Researcher: The target is an S4 domain protein from Bacillota: MKIETIAIETETIQLDHFLKWAGILPSGGAVKPLIEAGRIRHNGEAETARRRKLSDGDIIEIEGLGAWKVACRKD

The starting nanobody, numbered sequentially rather than by an antibody scheme, is: QLQLVESGGGLVQAGGSLRLSCTASGSARTMGWFRQGPGKEREFVASIRWSDGSPYYVDSVKGRFTISRDNAKNTLYLQMNSLKSEDTAVYYCAALTGSGYYSEMHWGKGTRVTVSS

Folding the sequences together gives this model.
């Protein structure tokens, strides 16, 4: 499975902000229902908080959509 | 190299409004606004998915800020209403480009917004 790396240039980013910045969800899609359905994993663990702070190297998986790696770049 | 040029910043009284613009020299999958207040880290504010115009806002600006786009002009807007002193920051236009295994983030030079009380 190919994992796309998404650049951010902050030290951290909240999970919901990351998913919206990355444009991953369908139009109108919301993070909260996916979390409530148990469809989001963070570094292999079920994610229960939509405002979870993510950092460099974190892996987000969404059942049925794919997987993405967070890349924080400080230039 | 994708170029992003912001405009519309300035000095405004609390409760006032400003409209920021950002013109892009090319296409992006997502464009948005980040801001950096005095002594603070740069933080995400709002984004719009370019393909369908789907907007998103952080909670602190919901109901006060509206992000929009003009696809024909390749221009991103941020309408900022009911401004507060905590909105004082340099506002950066940002774009996420690329796909596949790696995406890149691009920044404008920023436009300063000062909200006086």
């Amino acid at each position: 499975m190919k994992i796309e790396t998404i650049a951010i240039e902050t030290e951290t980013i909240q999970l919901d902000h990351f998913l919206k910045w990355a444009g991953i969800l369908p139009s109108g899609g919301a993070v909260k229902p996916l979390i409530e359905a148990g469809r989001i994993r963070h570094n292999g663990e079920a994610e229960t908080a939509r405002r979870r702070k993510l950092s460099d190297g974190d892996i987000i998986e969404i059942e049925g959509l794919g997987a993405w790696k967070v890349a924080c770049r400080k230039d | 190299q994708l170029q992003l040029v912001e405009s519309g910043g300035g000095l405004v009284q609390a409760g006032g409004s400003l409209r920021l613009s950002c013109t892009a020299s090319g296409s992006a999958r997502t464009m948005g606004w980040f801001r950096q207040g005095p002594g603070k880290e740069r933080e995400f504010v709002a984004s719009i998915r370019w393909s369908d115009g789907s907007p998103y806002y952080v909670d602190s600006v919901k109901g006060r800020f509206t992000i929009s786009r003009d696809n024909a002009k390749n221009t991103l807007y941020l309408q900022m209403n009911s401004l507060k002193s905590e909105d004082t920051a340099v506002y950066y236009c940002a774009a996420l480009t690329g796909s596949g295994y790696y995406s890149e983030m691009h920044w404008g030079k920023g436009t300063r917004v000062t909200v006086s009380s």

Modeller: All structures and effects on binding here are computed predictions, not laboratory measurements.

Researcher: The first mutant carries S54N, A94V, L96W and Y101Q. Binder S54 grazes target S27, A94 and L96 rest against target W21, and Y101 hydrogen-bonds to target K2 and the T5 backbone. Do the swaps leave binding intact?

Modeller: No, they severely impair predicted binding, and no reliable pose emerges. Larger side chains at 94 and 96 may crowd target W21, though neither is tested alone.

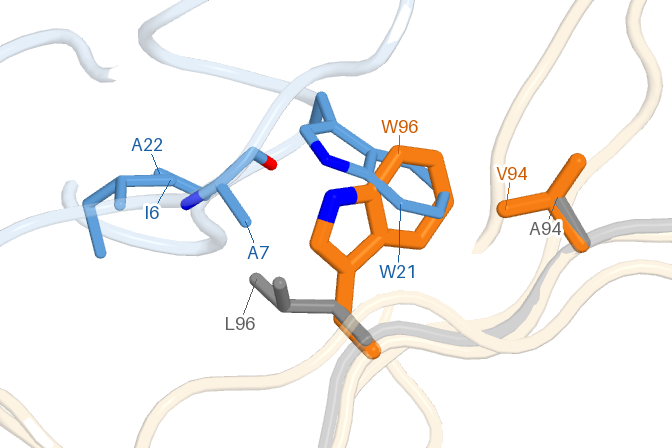
L96W and A94V are overlaid on the starting pose near target I6 and W21, with old side chains gray, new ones orange and target residues blue. The close-ups each come from a single predicted structure, whose polar contacts are dashed; the description keeps to bonds found in a majority of the models.

Researcher: The start remains our reference, the best design so far. Next, S54N and L96W come with A94M, beside target W21, and Y101I, beside target K2. Is that a gain, a loss or neutral?

Modeller: A large predicted loss, again without a dependable pose. Both mutants enlarge the pair facing target W21, so crowding remains plausible.

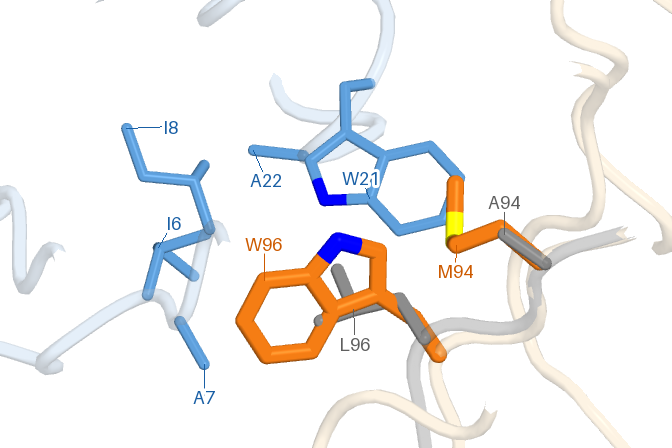
L96W and A94M are overlaid on the reference pose near target I6, I8 and W21.

Researcher: Binder S47 lightly touches target K20 and W21, L96 sits against target I6, W21 and A22, and S99 and G100 skim target E4. Is binding better after S47Q, L96M, S99W and G100N?

Modeller: No, it is predicted to be worse, and the binder's placement is uncertain. Three small residues grow together, possibly beyond the available room, and losing glycine may restrict the loop.

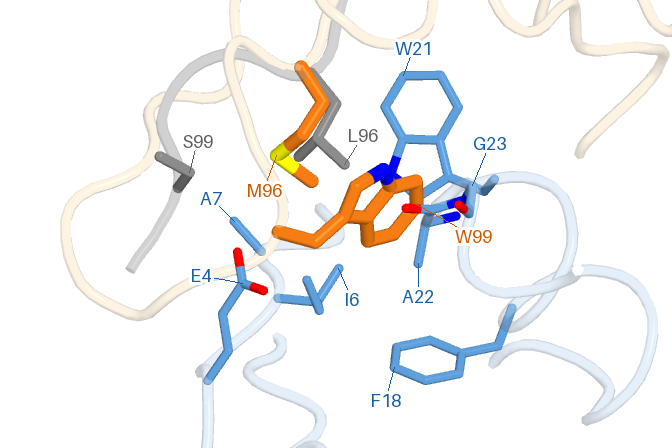
S99W and L96M are overlaid on the reference pose near target E4, I6 and W21.

Researcher: Binder G32 grazes target W21, while R49 hydrogen-bonds to the target backbone at G23 and L25. Do G32N and R49N leave binding unchanged?

Modeller: No, predicted binding falls sharply, with no trustworthy pose. Asparagine can donate hydrogen bonds, but is probably too short to reach the backbone as arginine does.

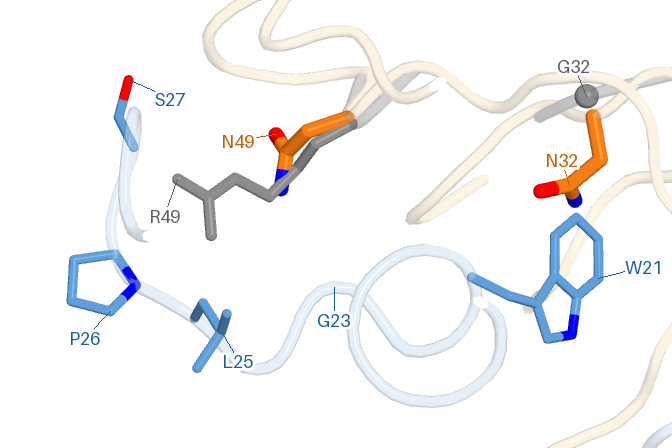
R49N and G32N are overlaid on the reference pose near target W21, G23 and L25.

Researcher: R49V replaces that same arginine, and A94M the alanine against target W21. Does binding stay intact?

Modeller: No, modelled binding is badly impaired and the pose is unresolved. Valine's side chain cannot hydrogen-bond, and methionine may crowd the target tryptophan. Either could be responsible.

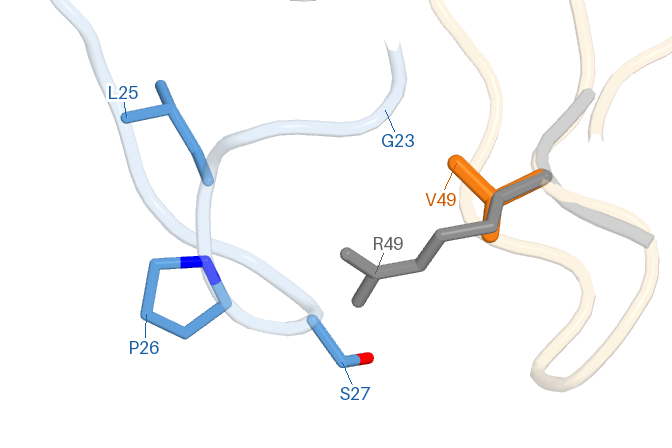
R49V is overlaid on the reference pose near target G23, L25 and P26.

Researcher: Binder S47 borders target K20 and W21, and Y102 leans on target T5. How would you label S47T with Y102F: gain, loss or neutral?

Modeller: Loss, and a large one in the prediction, with no convincing pose. The swaps merely add a methyl group and remove a hydroxyl, and the contacts don't explain so large an effect.

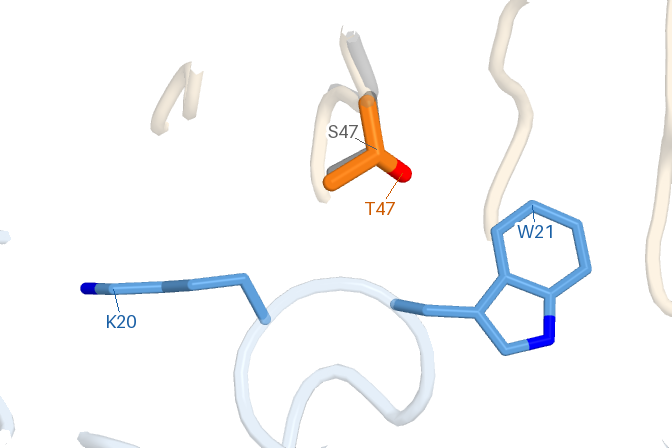
S47T is overlaid on the reference pose beside target K20 and W21.

Researcher: Binder G32 lies by target W21, S99 and G100 by target E4, and Y101 against target K2. Is binding better after G32K, S99Y, G100H and Y101T, or not?

Modeller: Not better. It is predicted to be far worse, and the binder cannot be placed reliably. Replacing two glycines with large residues may cause clashes or strain the backbone.

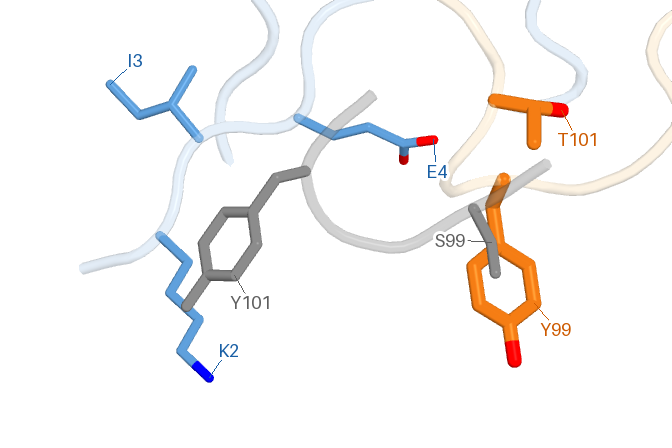
Y101T and S99Y are overlaid on the reference pose near target K2, I3 and E4.

Researcher: Binder S54 just reaches target S27, and Y101 bonds to target K2 and the T5 backbone. Do S54E and Y101R leave binding unchanged?

Modeller: No, predicted binding rises greatly, making this the reference. Binder E54 forms a salt bridge with target K20 and a hydrogen bond to the target G28 backbone. Binder R101 keeps the backbone bond but loses the contacts with target K2. Pairing glutamate with lysine probably drives the gain, although the swaps aren't separated.

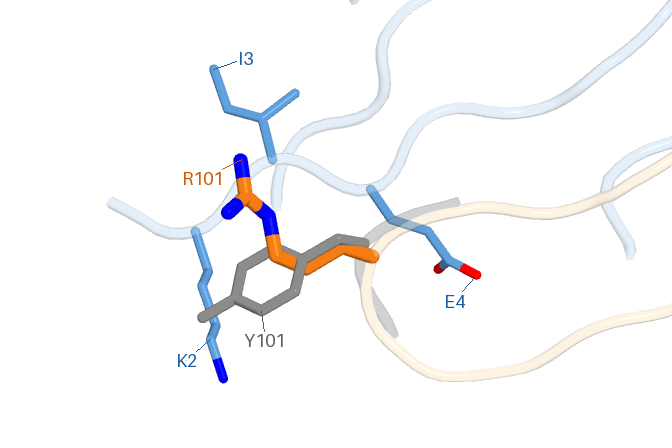
Y101R is shown beside target K2, I3 and E4.

Researcher: With E54 and R101 carried forward, binder R49 still bonds to the target backbone, while Y56 hydrogen-bonds to target D16 and lies against H17 and K20 in that helix. Do R49F and Y56N leave binding intact?

Modeller: No, they greatly weaken predicted binding, leaving no credible pose. Phenylalanine lacks arginine's hydrogen-bond donors and asparagine lacks tyrosine's broad ring, so two anchors may go at once.

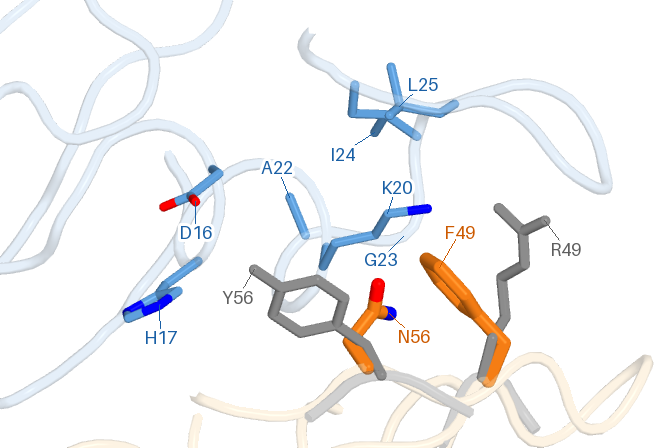
R49F and Y56N are overlaid on the reference pose near target D16, K20 and G23.

Researcher: Next come S47N, Y102P, S103G and E104D. Binder S47 skims target K20 and W21, Y102 touches target T5, S103 bonds to the target backbone at T5 and A7, and E104 grazes target A7. Gain, loss or neutral?

Modeller: A predicted loss. Binder N47 gains a bond to the target K20 backbone and P102 meets target T5 and A71, but G103 loses serine's bonds and D104 has no stable partner. Proline and glycine both tend to disfavor strands, so they may loosen the pairing, despite a new backbone bond from binder G100 to target A7.

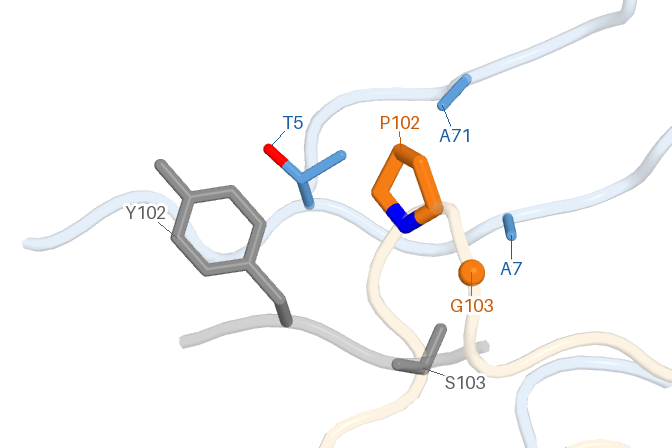
Y102P and S103G appear near target T5, A7 and A71, with the old binder overlaid on the new pose.

Researcher: Binder R29 and E54 form salt bridges with target E4 and K20, respectively. R49 holds the target backbone, and L96 sits in the hydrophobic patch around target W21. Is binding better after R29M, R49V, E54F and L96Y?

Modeller: No, it is computed to be much worse, in a different pose. Binder M29 and V49 now meet target L65, F54 meets target L34, A37 and R39, and Y96 meets target G23 and I24. Removing three charged anchors probably leaves little to specify the original orientation.

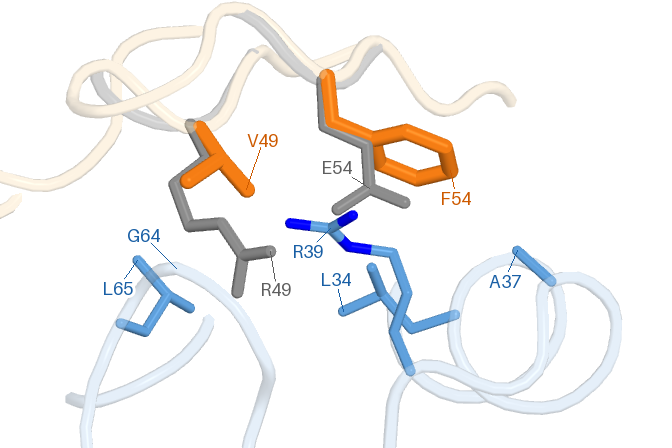
R49V and E54F appear near target L34, R39 and L65, with the old binder overlaid on the new pose.

Researcher: Binder A94, L96 and M105 surround target W21, and E104 brushes target A7. Do A94L, L96D, E104D and M105E leave binding unchanged?

Modeller: No, predicted binding drops steeply and the pose shifts. Binder D96 pairs with target K20, L94 and E105 move beside target S27, and D104 makes no lasting contact. The hydrophobic patch probably cannot compensate for burying carboxylates.

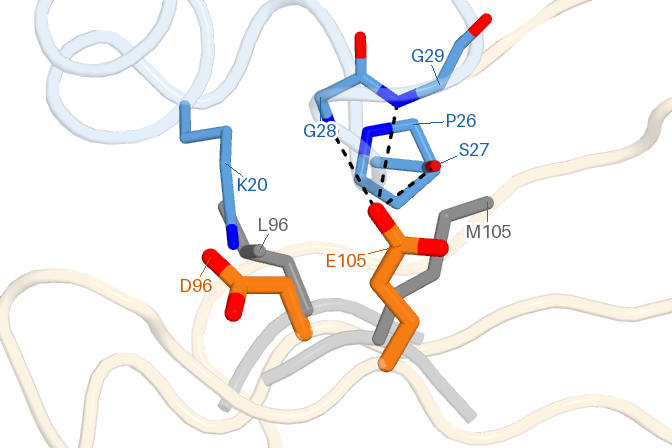
M105E and L96D appear near target K20, P26 and S27, with the old binder overlaid on the new pose.

Researcher: Binder P55 has no steady partner, R101 pairs with the target T5 backbone, E104 grazes target A7, and M105 lies against target A7, I8, E9 and W21. Do P55T, R101L, E104R and M105T leave binding intact?

Modeller: Yes, and they improve it in the prediction, so all four enter the reference. Binder T105 hydrogen-bonds to target W21 and the A7 backbone while touching target I8. L101 keeps the backbone pairing and rests against target K2, whereas T55 and R104 add no contacts. Threonine suits strands and offers both a methyl and a hydroxyl, which may help here, but its share isn't isolated.

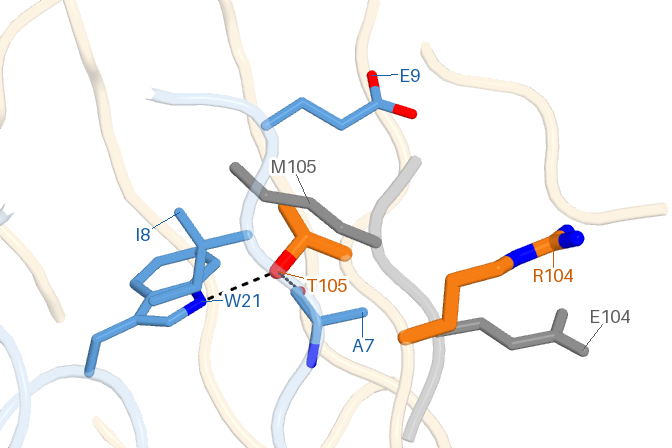
M105T and E104R are shown with target A7, I8, E9 and W21.

Researcher: In this reference, binder R49 bonds to target G23 and L25, and S103 to target E4 and the backbone of T5 and A7. Is R49L with S103R a gain, a loss or neutral?

Modeller: A modelled loss. Binder R103 keeps the backbone pairing, forms a salt bridge with target E4 and touches target I6, but L49 hardly reaches the target. The bonds lost at 49 probably outweigh those additions.

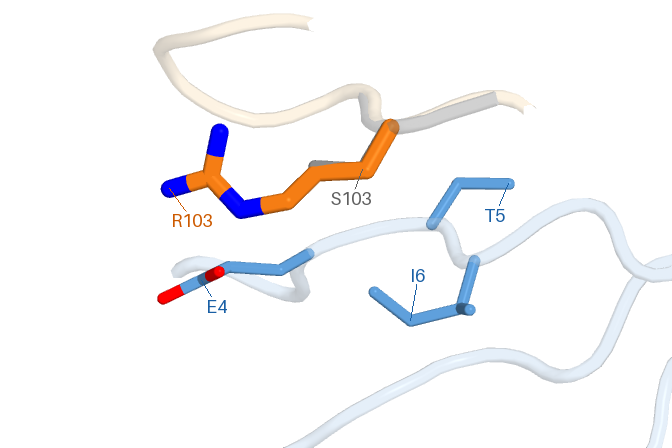
S103R is shown with target E4, T5 and I6.

Researcher: Binder R29 pairs with target E4 and bonds to the A22 backbone, while L96 contacts target I6, W21 and A22. Is binding better after R29Y and L96Y, or not?

Modeller: No, it is expected to be far worse. Binder Y96 keeps leucine's partners, but Y29 makes no stable contact. Binder R49 also loses target G23, and S103 its bond to target E4. Losing arginine at 29 is a likely cause, though the larger ring at 96 may disturb the fit too.

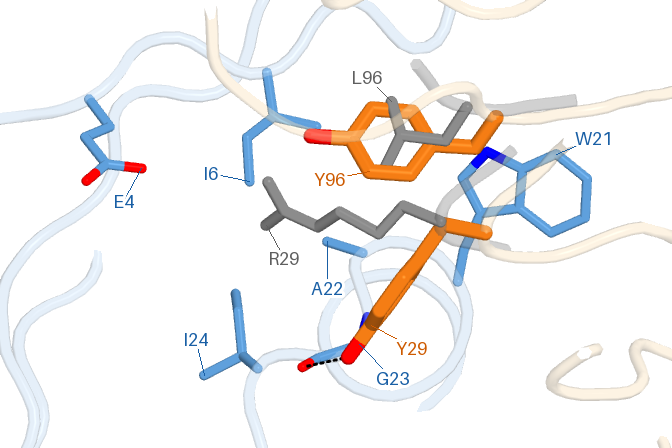
L96Y and R29Y are shown with target E4, I6, W21 and A22.

Researcher: Binder R29 and E54 bridge to target E4 and K20, T105 bonds to target A7 and W21, and T97 has no regular contact. Do R29Y, E54S, T97S and T105M leave binding unchanged?

Modeller: No, predicted binding goes far down, with no reliable pose. The starting design docks with S54 and M105, so suspicion falls on R29Y, perhaps compounded by losing the second salt bridge.

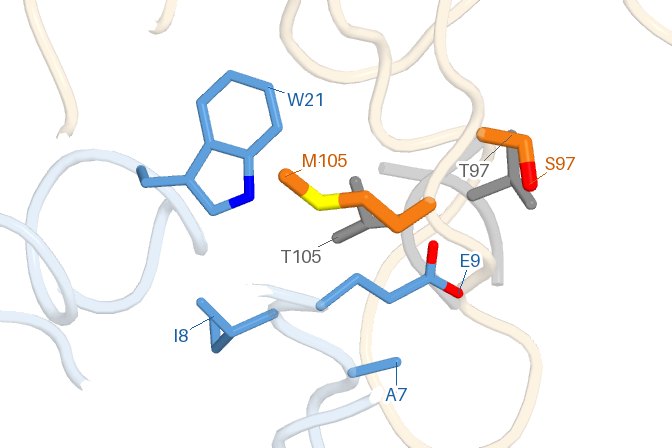
T105M and T97S are shown with target A7, I8, E9 and W21.

Researcher: Binder S47 now rests against target W21, and Y56 contacts target D16 and K20. Do S47I and Y56H leave binding intact?

Modeller: No, computed binding suffers heavily and the placement is uncertain. Isoleucine may crowd target W21, and histidine may fall short of target D16.

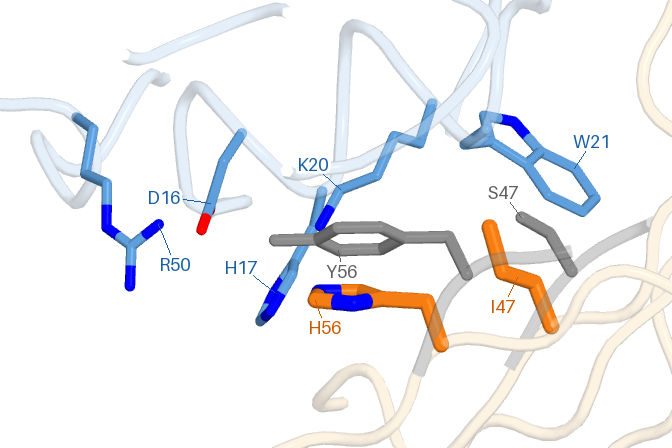
Y56H and S47I are shown with target D16, H17, K20 and W21.

Researcher: Binder G32, A94 and L96 all border target W21, and Y56 bonds to target D16. How would you label G32L, Y56Q, A94Y and L96W together?

Modeller: A large predicted loss, without a dependable pose. Three bulkier residues probably fill the space the target tryptophan needs, and losing the ring at 56 may add to the cost.

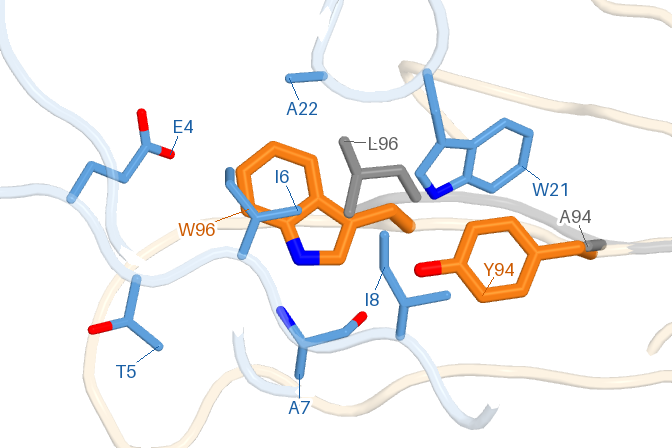
L96W and A94Y are overlaid on the reference pose near target I6, W21 and A22.

Researcher: Which design is best overall?

Modeller: The one carrying S54E, P55T, Y101L, E104R and M105T relative to the start. It is predicted to bind far better, with a confidently modelled interface: QLQLVESGGGLVQAGGSLRLSCTASGSARTMGWFRQGPGKEREFVASIRWSDGETYYVDSVKGRFTISRDNAKNTLYLQMNSLKSEDTAVYYCAALTGSGLYSRTHWGKGTRVTVSS

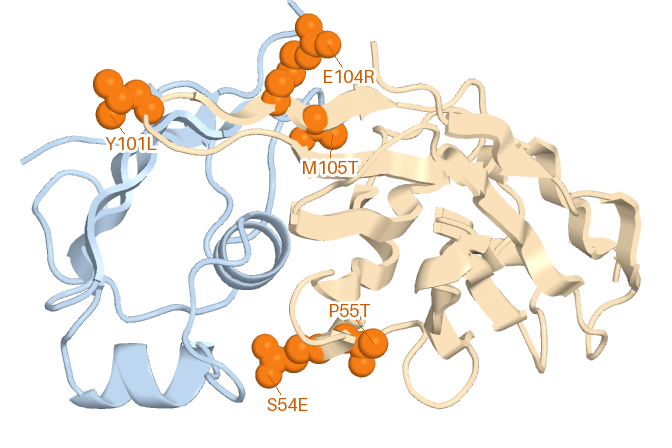
The final complex shows the target in pale blue and the binder in pale orange, with side chains that differ from the start as orange spheres.

Researcher: What does this target want from a binder?

Modeller: The predictions favor a snug, uncharged pocket for target W21, lined by binder T30, F34, L96 and T105, with small residues at 32, 47 and 94. They also favor backbone pairing of binder 101, 103 and 105 with target T5 and A7. Position 101 keeps that pairing as tyrosine, arginine or leucine.

Around this core, they favor complementary charges: binder R29 with target E4, E54 with target K20, and D59 with target R50 and R51. Binder 49 suits a long hydrogen-bond donor, arginine, that reaches the target backbone, and 56 suits a tyrosine spanning target D16 and K20.

Since every mutant combines swaps, these preferences are inferences. On that basis, avoid extra bulk or acidic groups around target W21, proline or glycine in the pairing strand, and replacing the binder arginines at 29 and 49.